The surface covered by the nanobody was a helical face and the neighboring C-terminal tail of a TonB C-terminal domain-containing protein from Sphingobium phenoxybenzoativorans. Nothing here was measured: the structures were computed, and every effect on binding was a judgment drawn from the modelled interface.

Target sequence: MRYQLALLATFAIPSFACAQTLPPMPTSLESTERLTLPKAARTTAMSSLKGFAAIERGKCKTPVSVQNKLSTVSVPMFVLVSGTGNVSKIVPLNTDCPGLDTVAATEQLRMMKGNTPVPADGQPHWYWTTLDFSVEFQG

Starting nanobody: QVQLQESGGGLVQAGGSLRLSCAASGSTEGFDFITWYRQAPGKQREWVATMFGSGRILYASSVEGRFTLSRDNAKNTVYLQMNSLKPEDTAVYYCNLDLGDDSYWGQGTQVTVSS

Modelled complex:
Amino acid sequence: MRYQLALLATFAIPSFACAQTLPPMPTSLESTERLTLPKAARTTAMSSLKGFAAIERGKCKTPVSVQNKLSTVSVPMFVLVSGTGNVSKIVPLNTDCPGLDTVAATEQLRMMKGNTPVPADGQPHWYWTTLDFSVEFQG
Amino acid sequence: QVQLQESGGGLVQAGGSLRLSCAASGSTEGFDFITWYRQAPGKQREWVATMFGSGRILYASSVEGRFTLSRDNAKNTVYLQMNSLKPEDTAVYYCNLDLGDDSYWGQGTQVTVSS
């Protein structure tokens, strides 16, 4: 269907220009470009503490990997970037934990402040990324 | 509507000890997520230690082994026992109660460690 619509795009392009809406959210990570920040950034220790506190408070069943006392949770997300390099939307995925989703979105936005790629074609663009939150519990 | 008050700060020689208290009052249902922070002059606020609602405890590497968190639920108070104090521990210490959507801060208590 989509490649046939591309064959018809010569007459439909004016109609799509009139419907200048944001691109639809992706349906898979495989089909989505991975986000690359201009400057490398990492989650802070504080954001990891808040993430695990949100899991505890929400009694969430989010998968937590434990290796040598290091507990890690990963939050995949889609990120919409405007054609001028501004964050338009952050959509955390598959956490089943609203508190953790909020921490992850907040942290991702912090990491992208003054550090957002500008899409090469000047159009809004969806990316995907994953944030890892890690703490080492004592006792 | 929670109010936090830190106490127990003061001037102490290096190697000495202090016990800080964070007393909660108002509509508290116990301590869900209590964190101690500190801020030295000219520096950003630094995480020190956290007690989770479950009773699990985390310490910053700079204080692990020297500082100990505990709580007294009957008094709605969390204690930070600080031993083997160093001049670099000099800061204003703040407690923070995080209830998810709401966050409460104390006014801070000054700790000064002389060399």

Numbering ran sequentially along each chain, with no antibody scheme. Each variant was built on, and compared with, the best design so far, called the incumbent. All substitutions were in the binder.

The first variant, R56Y, replaced a CDR2 arginine that rested against the target's Phe137. It was predicted to bind worse. No reliable pose emerged, so the contacts offered no explanation.

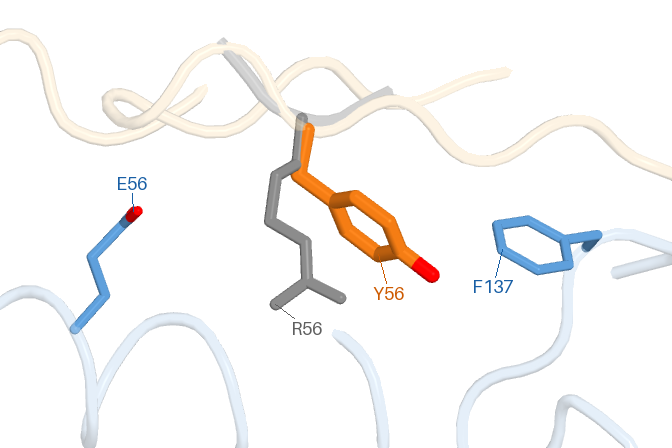
R56Y near target Glu56 and Phe137, with the old side chain in gray, the new one in orange and target residues in blue. In every panel, a dashed line is a polar contact in that particular model; a bond that most other predictions lack is treated as absent in the text.

D32Y, F33I and R56W came together. In CDR1, Asp32 had formed a salt bridge with target Arg57 and Phe33 had touched target Ala53, while Arg56 lay against target Phe137. Predicted affinity was lower, and the binder's placement was again uncertain. Tyrosine could not have kept the salt bridge, but no single substitution could be blamed.

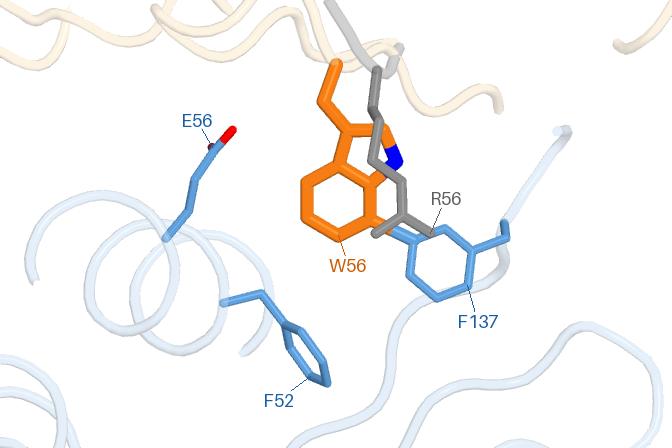
R56W with target Phe52, Glu56 and Phe137.

The next variant combined G53S, I57L and S103D. Gly53 had only grazed target Glu56, Ile57 had grazed target Gln138, and Ser103 in CDR3 had no lasting contact. Predicted affinity was essentially unchanged, and the starting design stayed. Leu57 brushed the target's tail, while Ser53 and Asp103 made no stable contact. Gains elsewhere, including a salt bridge from binder Asp98 to target Lys50, may have offset lost packing on target Leu49.

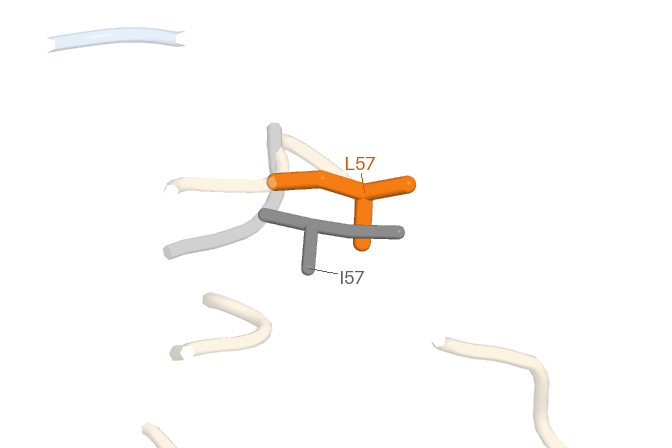
I57L, with no target residue close enough to be drawn.

T50V changed a CDR2 threonine that had made only glancing contact with target Leu49. This variant was expected to be a much stronger binder and became the incumbent. Val50 packed against that leucine, binder Phe33 reached target Met46, and the backbone of binder Gly53 hydrogen-bonded to target Glu56, although binder Leu58 lost some packing. Valine has threonine's shape with a methyl in place of the hydroxyl, which probably suited this hydrophobic patch better.

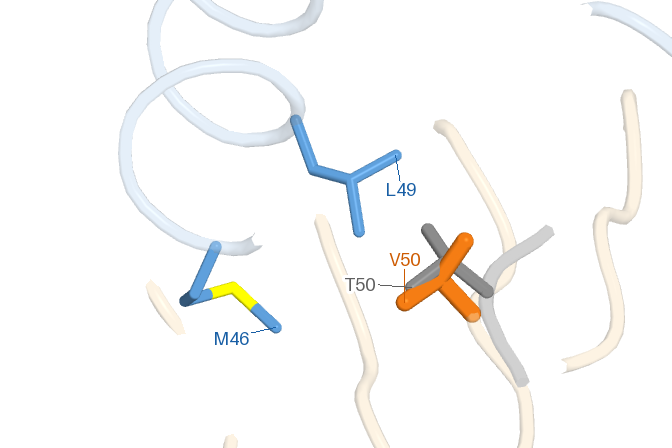
T50V with target Met46 and Leu49.

F33I was paired with G100E. Phe33 now lay across target Met46, Leu49 and Ala53, and Gly100 in CDR3 just brushed target Arg57. The pair was predicted to bind better and was carried forward with Val50. Ile33 kept the ring's contacts and added target Lys50, whereas Glu100 found no steady partner. Binder Arg56 gained a salt bridge to target Glu56, though backbone hydrogen bonds to that glutamate were lost. The new packing and charge pairing may have helped, but neither substitution could be credited alone.

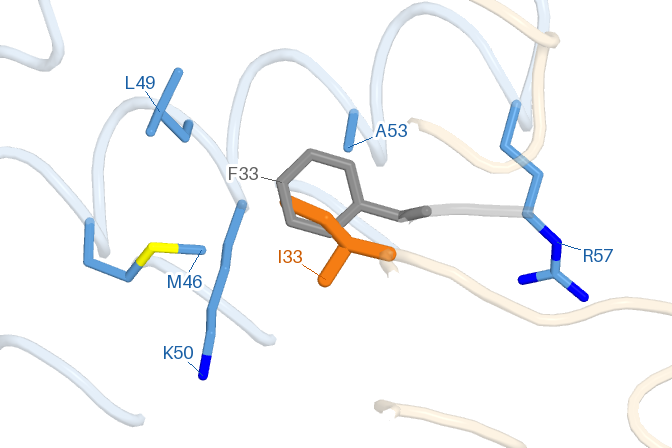
F33I with target Met46, Leu49, Lys50, Ala53 and Arg57.

F52L altered the binder's Phe52, a CDR2 ring seated among the target's Leu49, Phe52, Ala53 and Glu56. Predicted affinity was far lower. Leu52 packed only against target Phe137, suggesting that the smaller side chain was a poorer fit for the space along the helix.

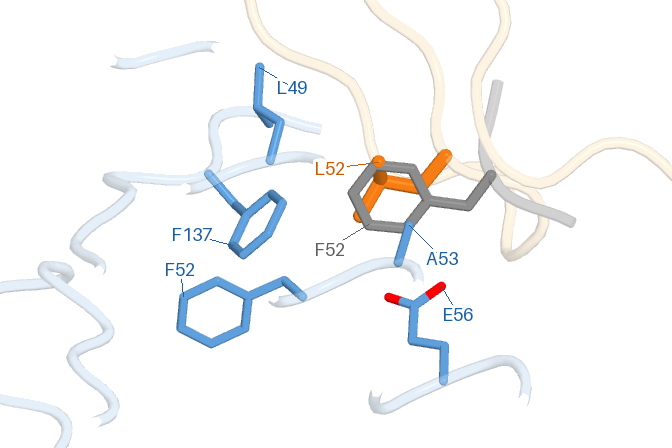
F52L with target Leu49, Phe52, Ala53, Glu56 and Phe137.

V50I, L58G and Y59W were introduced together in CDR2. Val50 had touched target Met46 and Leu49, Leu58 had leaned on target Phe137, and the backbone of Tyr59 had hydrogen-bonded to target Gln138. The result was expected to be a much weaker binder. In a shifted pose, Ile50 retained only Leu49 and Gly58 scarcely reached the tail, although Trp59 packed on Gln138 and formed a main-chain hydrogen bond with target Glu136. Losing the hydrophobic side chain at 58 was one plausible cause.

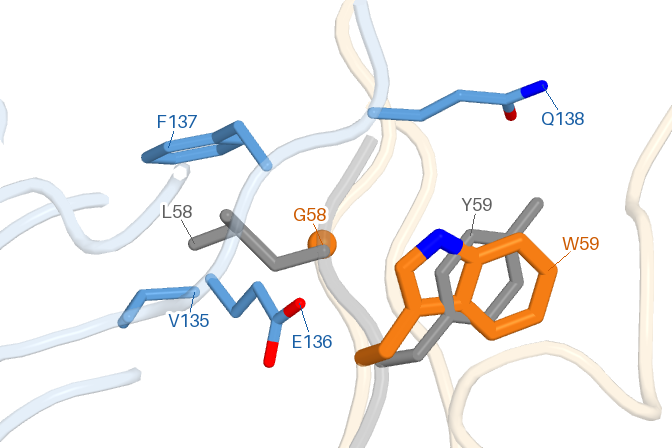
L58G and Y59W with target Val135, Glu136, Phe137 and Gln138, the old binder laid onto the new pose.

Another variant joined F52L, at the ring seated on the target helix, with I57K, at an isoleucine that had no stable target contact. It was predicted to bind worse. Here Leu52 kept most of the ring's partners, though not target Leu49, and the Lys57 backbone hydrogen-bonded to the backbone of target Gln138 and Gly139. That pairing may have softened the loss seen with F52L alone.

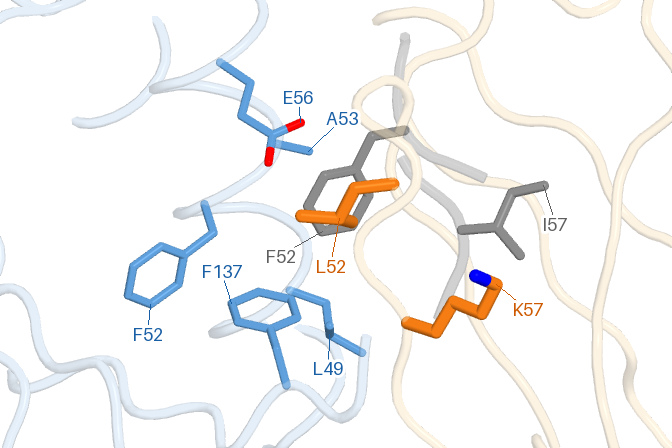
F52L and I57K with target Leu49, Phe52, Ala53, Glu56 and Phe137.

T35W, L58D and Y59N replaced a CDR1 threonine touching target Met46, the leucine on target Phe137 and the tyrosine whose backbone bonded to target Gln138. Predicted affinity was much lower. The pose moved, with Trp35 spreading over target Met46, Leu49 and Lys50 while binder Ile33 and Phe52 lost hold of Leu49. Asn59 hydrogen-bonded to Gln138, and Asp58 sat against target Leu49 and Val135. Crowding by the tryptophan and a charge in hydrophobic surroundings could each have contributed.

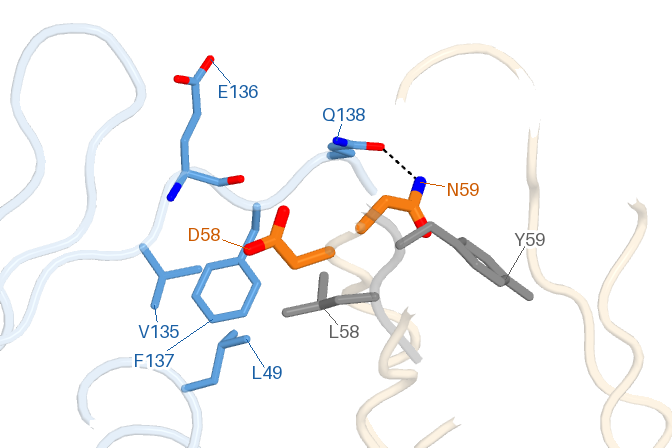
L58D and Y59N with target Leu49, Val135, Glu136, Phe137 and Gln138.

I33F and F52L then changed two residues lying on the helix: Ile33, which touched target Met46, Leu49, Lys50 and Ala53, and the binder's Phe52 beside it. This combination was predicted to bind far worse. No dependable pose was found, but the result resembled that of F52L alone and said little about position 33.

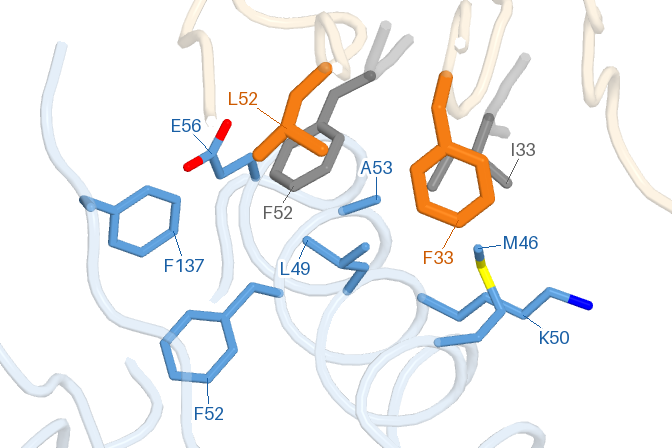
I33F and F52L with target Met46, Leu49, Lys50, Phe52, Ala53, Glu56 and Phe137.

L58Y exchanged the leucine that rested on target Phe137. It was expected to be a much weaker binder. Tyr58 still touched Phe137, but binder Thr35 and Trp47 lost target Met46, and binder Phe52 lost target Leu49. Despite new contacts elsewhere, the larger ring may have disturbed the fit against the helix.

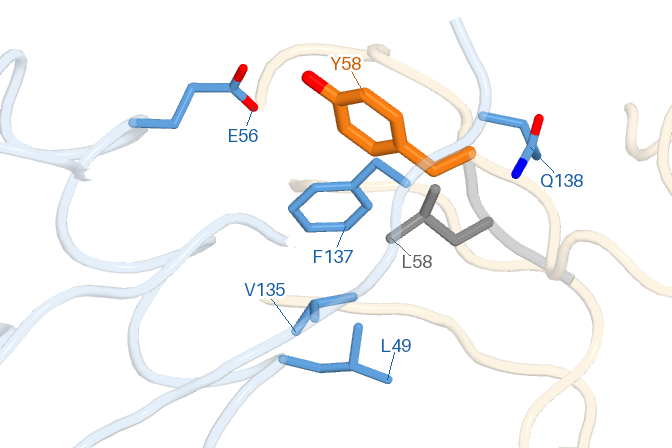
L58Y with target Leu49, Glu56, Val135, Phe137 and Gln138.

I57K appeared by itself, at the isoleucine without a steady target partner. Predicted affinity was far lower. Lys57 merely skimmed target Gln138, without the backbone pairing seen earlier, and packing was lost between binder Ile33 and target Lys50 and between binder Ser54 and target Glu56. These modest changes did not readily explain so large a drop.

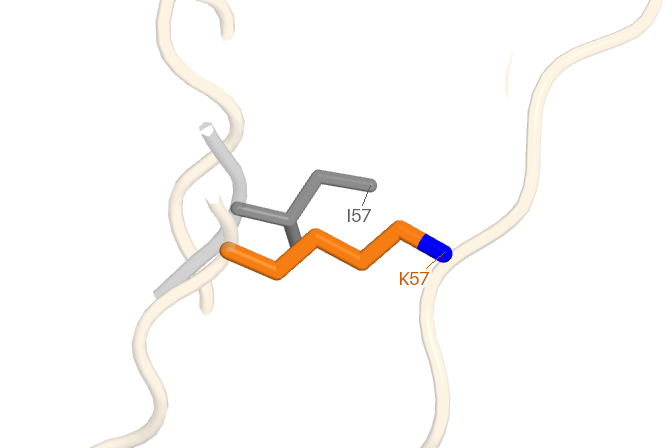
I57K, with no target residue near enough to be drawn.

F52G, S54Y and Y59H replaced the binder's helix-facing ring, a serine that packed against and hydrogen-bonded to target Glu56, and the tyrosine bonded to target Gln138. The variant was predicted to bind worse. The binder shifted, all three new residues made only faint contact, and its Ile33 slid toward target Glu56 and Arg57. The combined loss of packing and hydrogen bonds probably loosened CDR2.

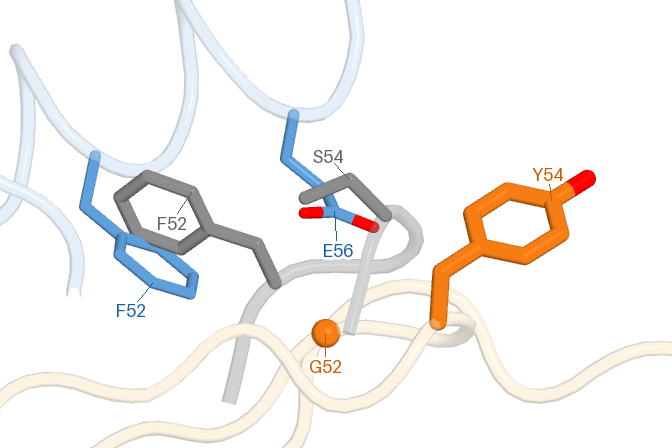
F52G and S54Y with target Phe52 and Glu56, the old binder laid onto the new pose.

D32E and S54N enlarged two polar residues, the aspartate paired with target Arg57 and the serine bonded to target Glu56. Although chemically conservative, this variant was expected to be a far weaker binder. Its pose was unresolved, leaving only the possibility that these contacts needed short side chains.

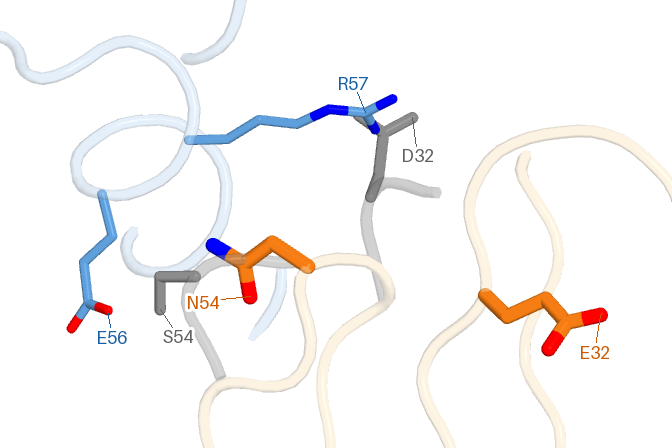
D32E and S54N with target Glu56 and Arg57.

S54R changed only the serine that hydrogen-bonded to target Glu56. Predicted affinity was much lower, and no trustworthy pose was obtained. Arginine might have paired with the glutamate, but this result, like those containing tyrosine or asparagine here, was consistent with a site that suited a small residue.

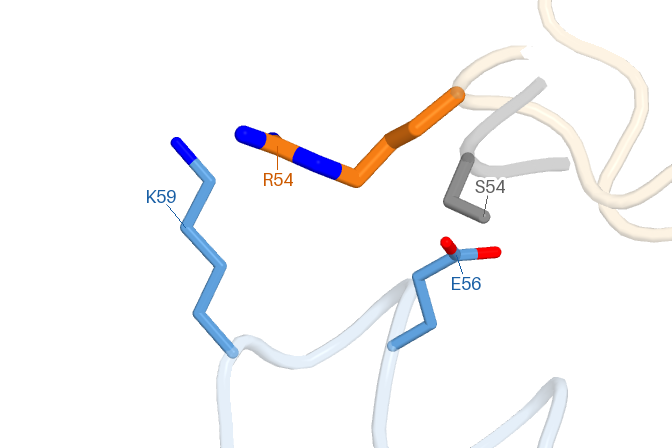
S54R with target Glu56 and Lys59.

I33F, I57K and L58V were combined. Ile33 had covered target Met46, Leu49, Lys50 and Ala53, Ile57 had no lasting contact, and Leu58 had rested on target Phe137. This variant was predicted to bind better and became the incumbent. Phe33 kept the same partners, the Lys57 backbone paired with that of target Gln138, and Val58 touched target Leu49 and Val135 as well as Phe137. The compact valine may have let CDR2 settle between helix and tail. Since I57K alone had lowered predicted affinity, the gain seemed to depend on context and could not be assigned to one substitution.

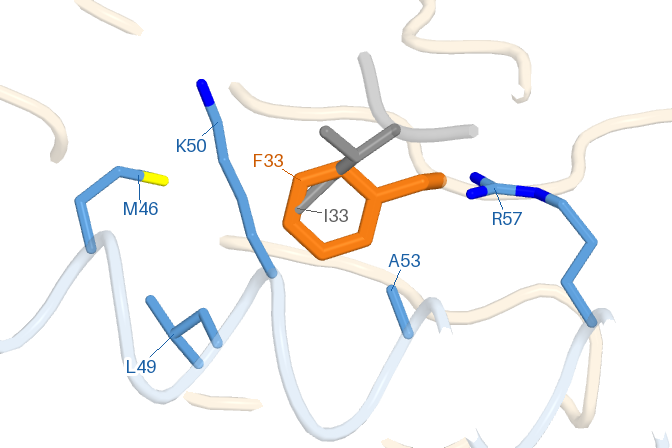
I33F with target Met46, Leu49, Lys50, Ala53 and Arg57.

That variant was the best overall. It carried T50V, I57K, L58V and G100E, with position 33 restored to phenylalanine. Its interface was modelled with confidence, and it was expected to be a much stronger binder than the starting nanobody.

Final sequence: QVQLQESGGGLVQAGGSLRLSCAASGSTEGFDFITWYRQAPGKQREWVAVMFGSGRKVYASSVEGRFTLSRDNAKNTVYLQMNSLKPEDTAVYYCNLDLEDDSYWGQGTQVTVSS

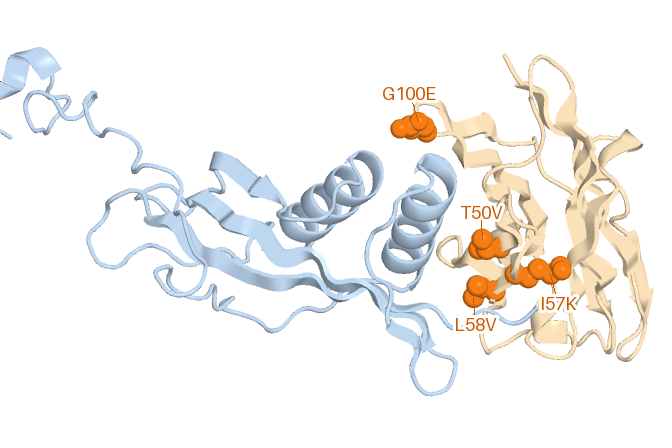
The final complex, with the target in pale blue, the binder in pale orange and side chains that differ from the start as orange spheres.

The predictions favored hydrophobic cover for the target's Met46, Leu49, Phe52, Ala53 and Phe137. On the binder, that meant phenylalanine at 52, phenylalanine or isoleucine at 33, and a medium or small aliphatic residue at 58, supported by framework Tyr37 and Trp47. Valine over threonine at 50 was the only isolated gain, although Val50 was not among the final model's main contacts.

Around that core, the favored design matched the target's charges: binder Asp32 paired with Arg57, Asp98 with Lys50, and Arg56 with Glu56. A small serine at binder position 54 also hydrogen-bonded to that glutamate, and the backbone at 57 and 59 held target Gln138. The predictions argued against shrinking binder Phe52, enlarging Ser54, placing an aromatic ring at 56 or 58, or introducing Lys57 alone. Glycine and aspartate at 58 also looked unfavorable, though both were seen only alongside other substitutions.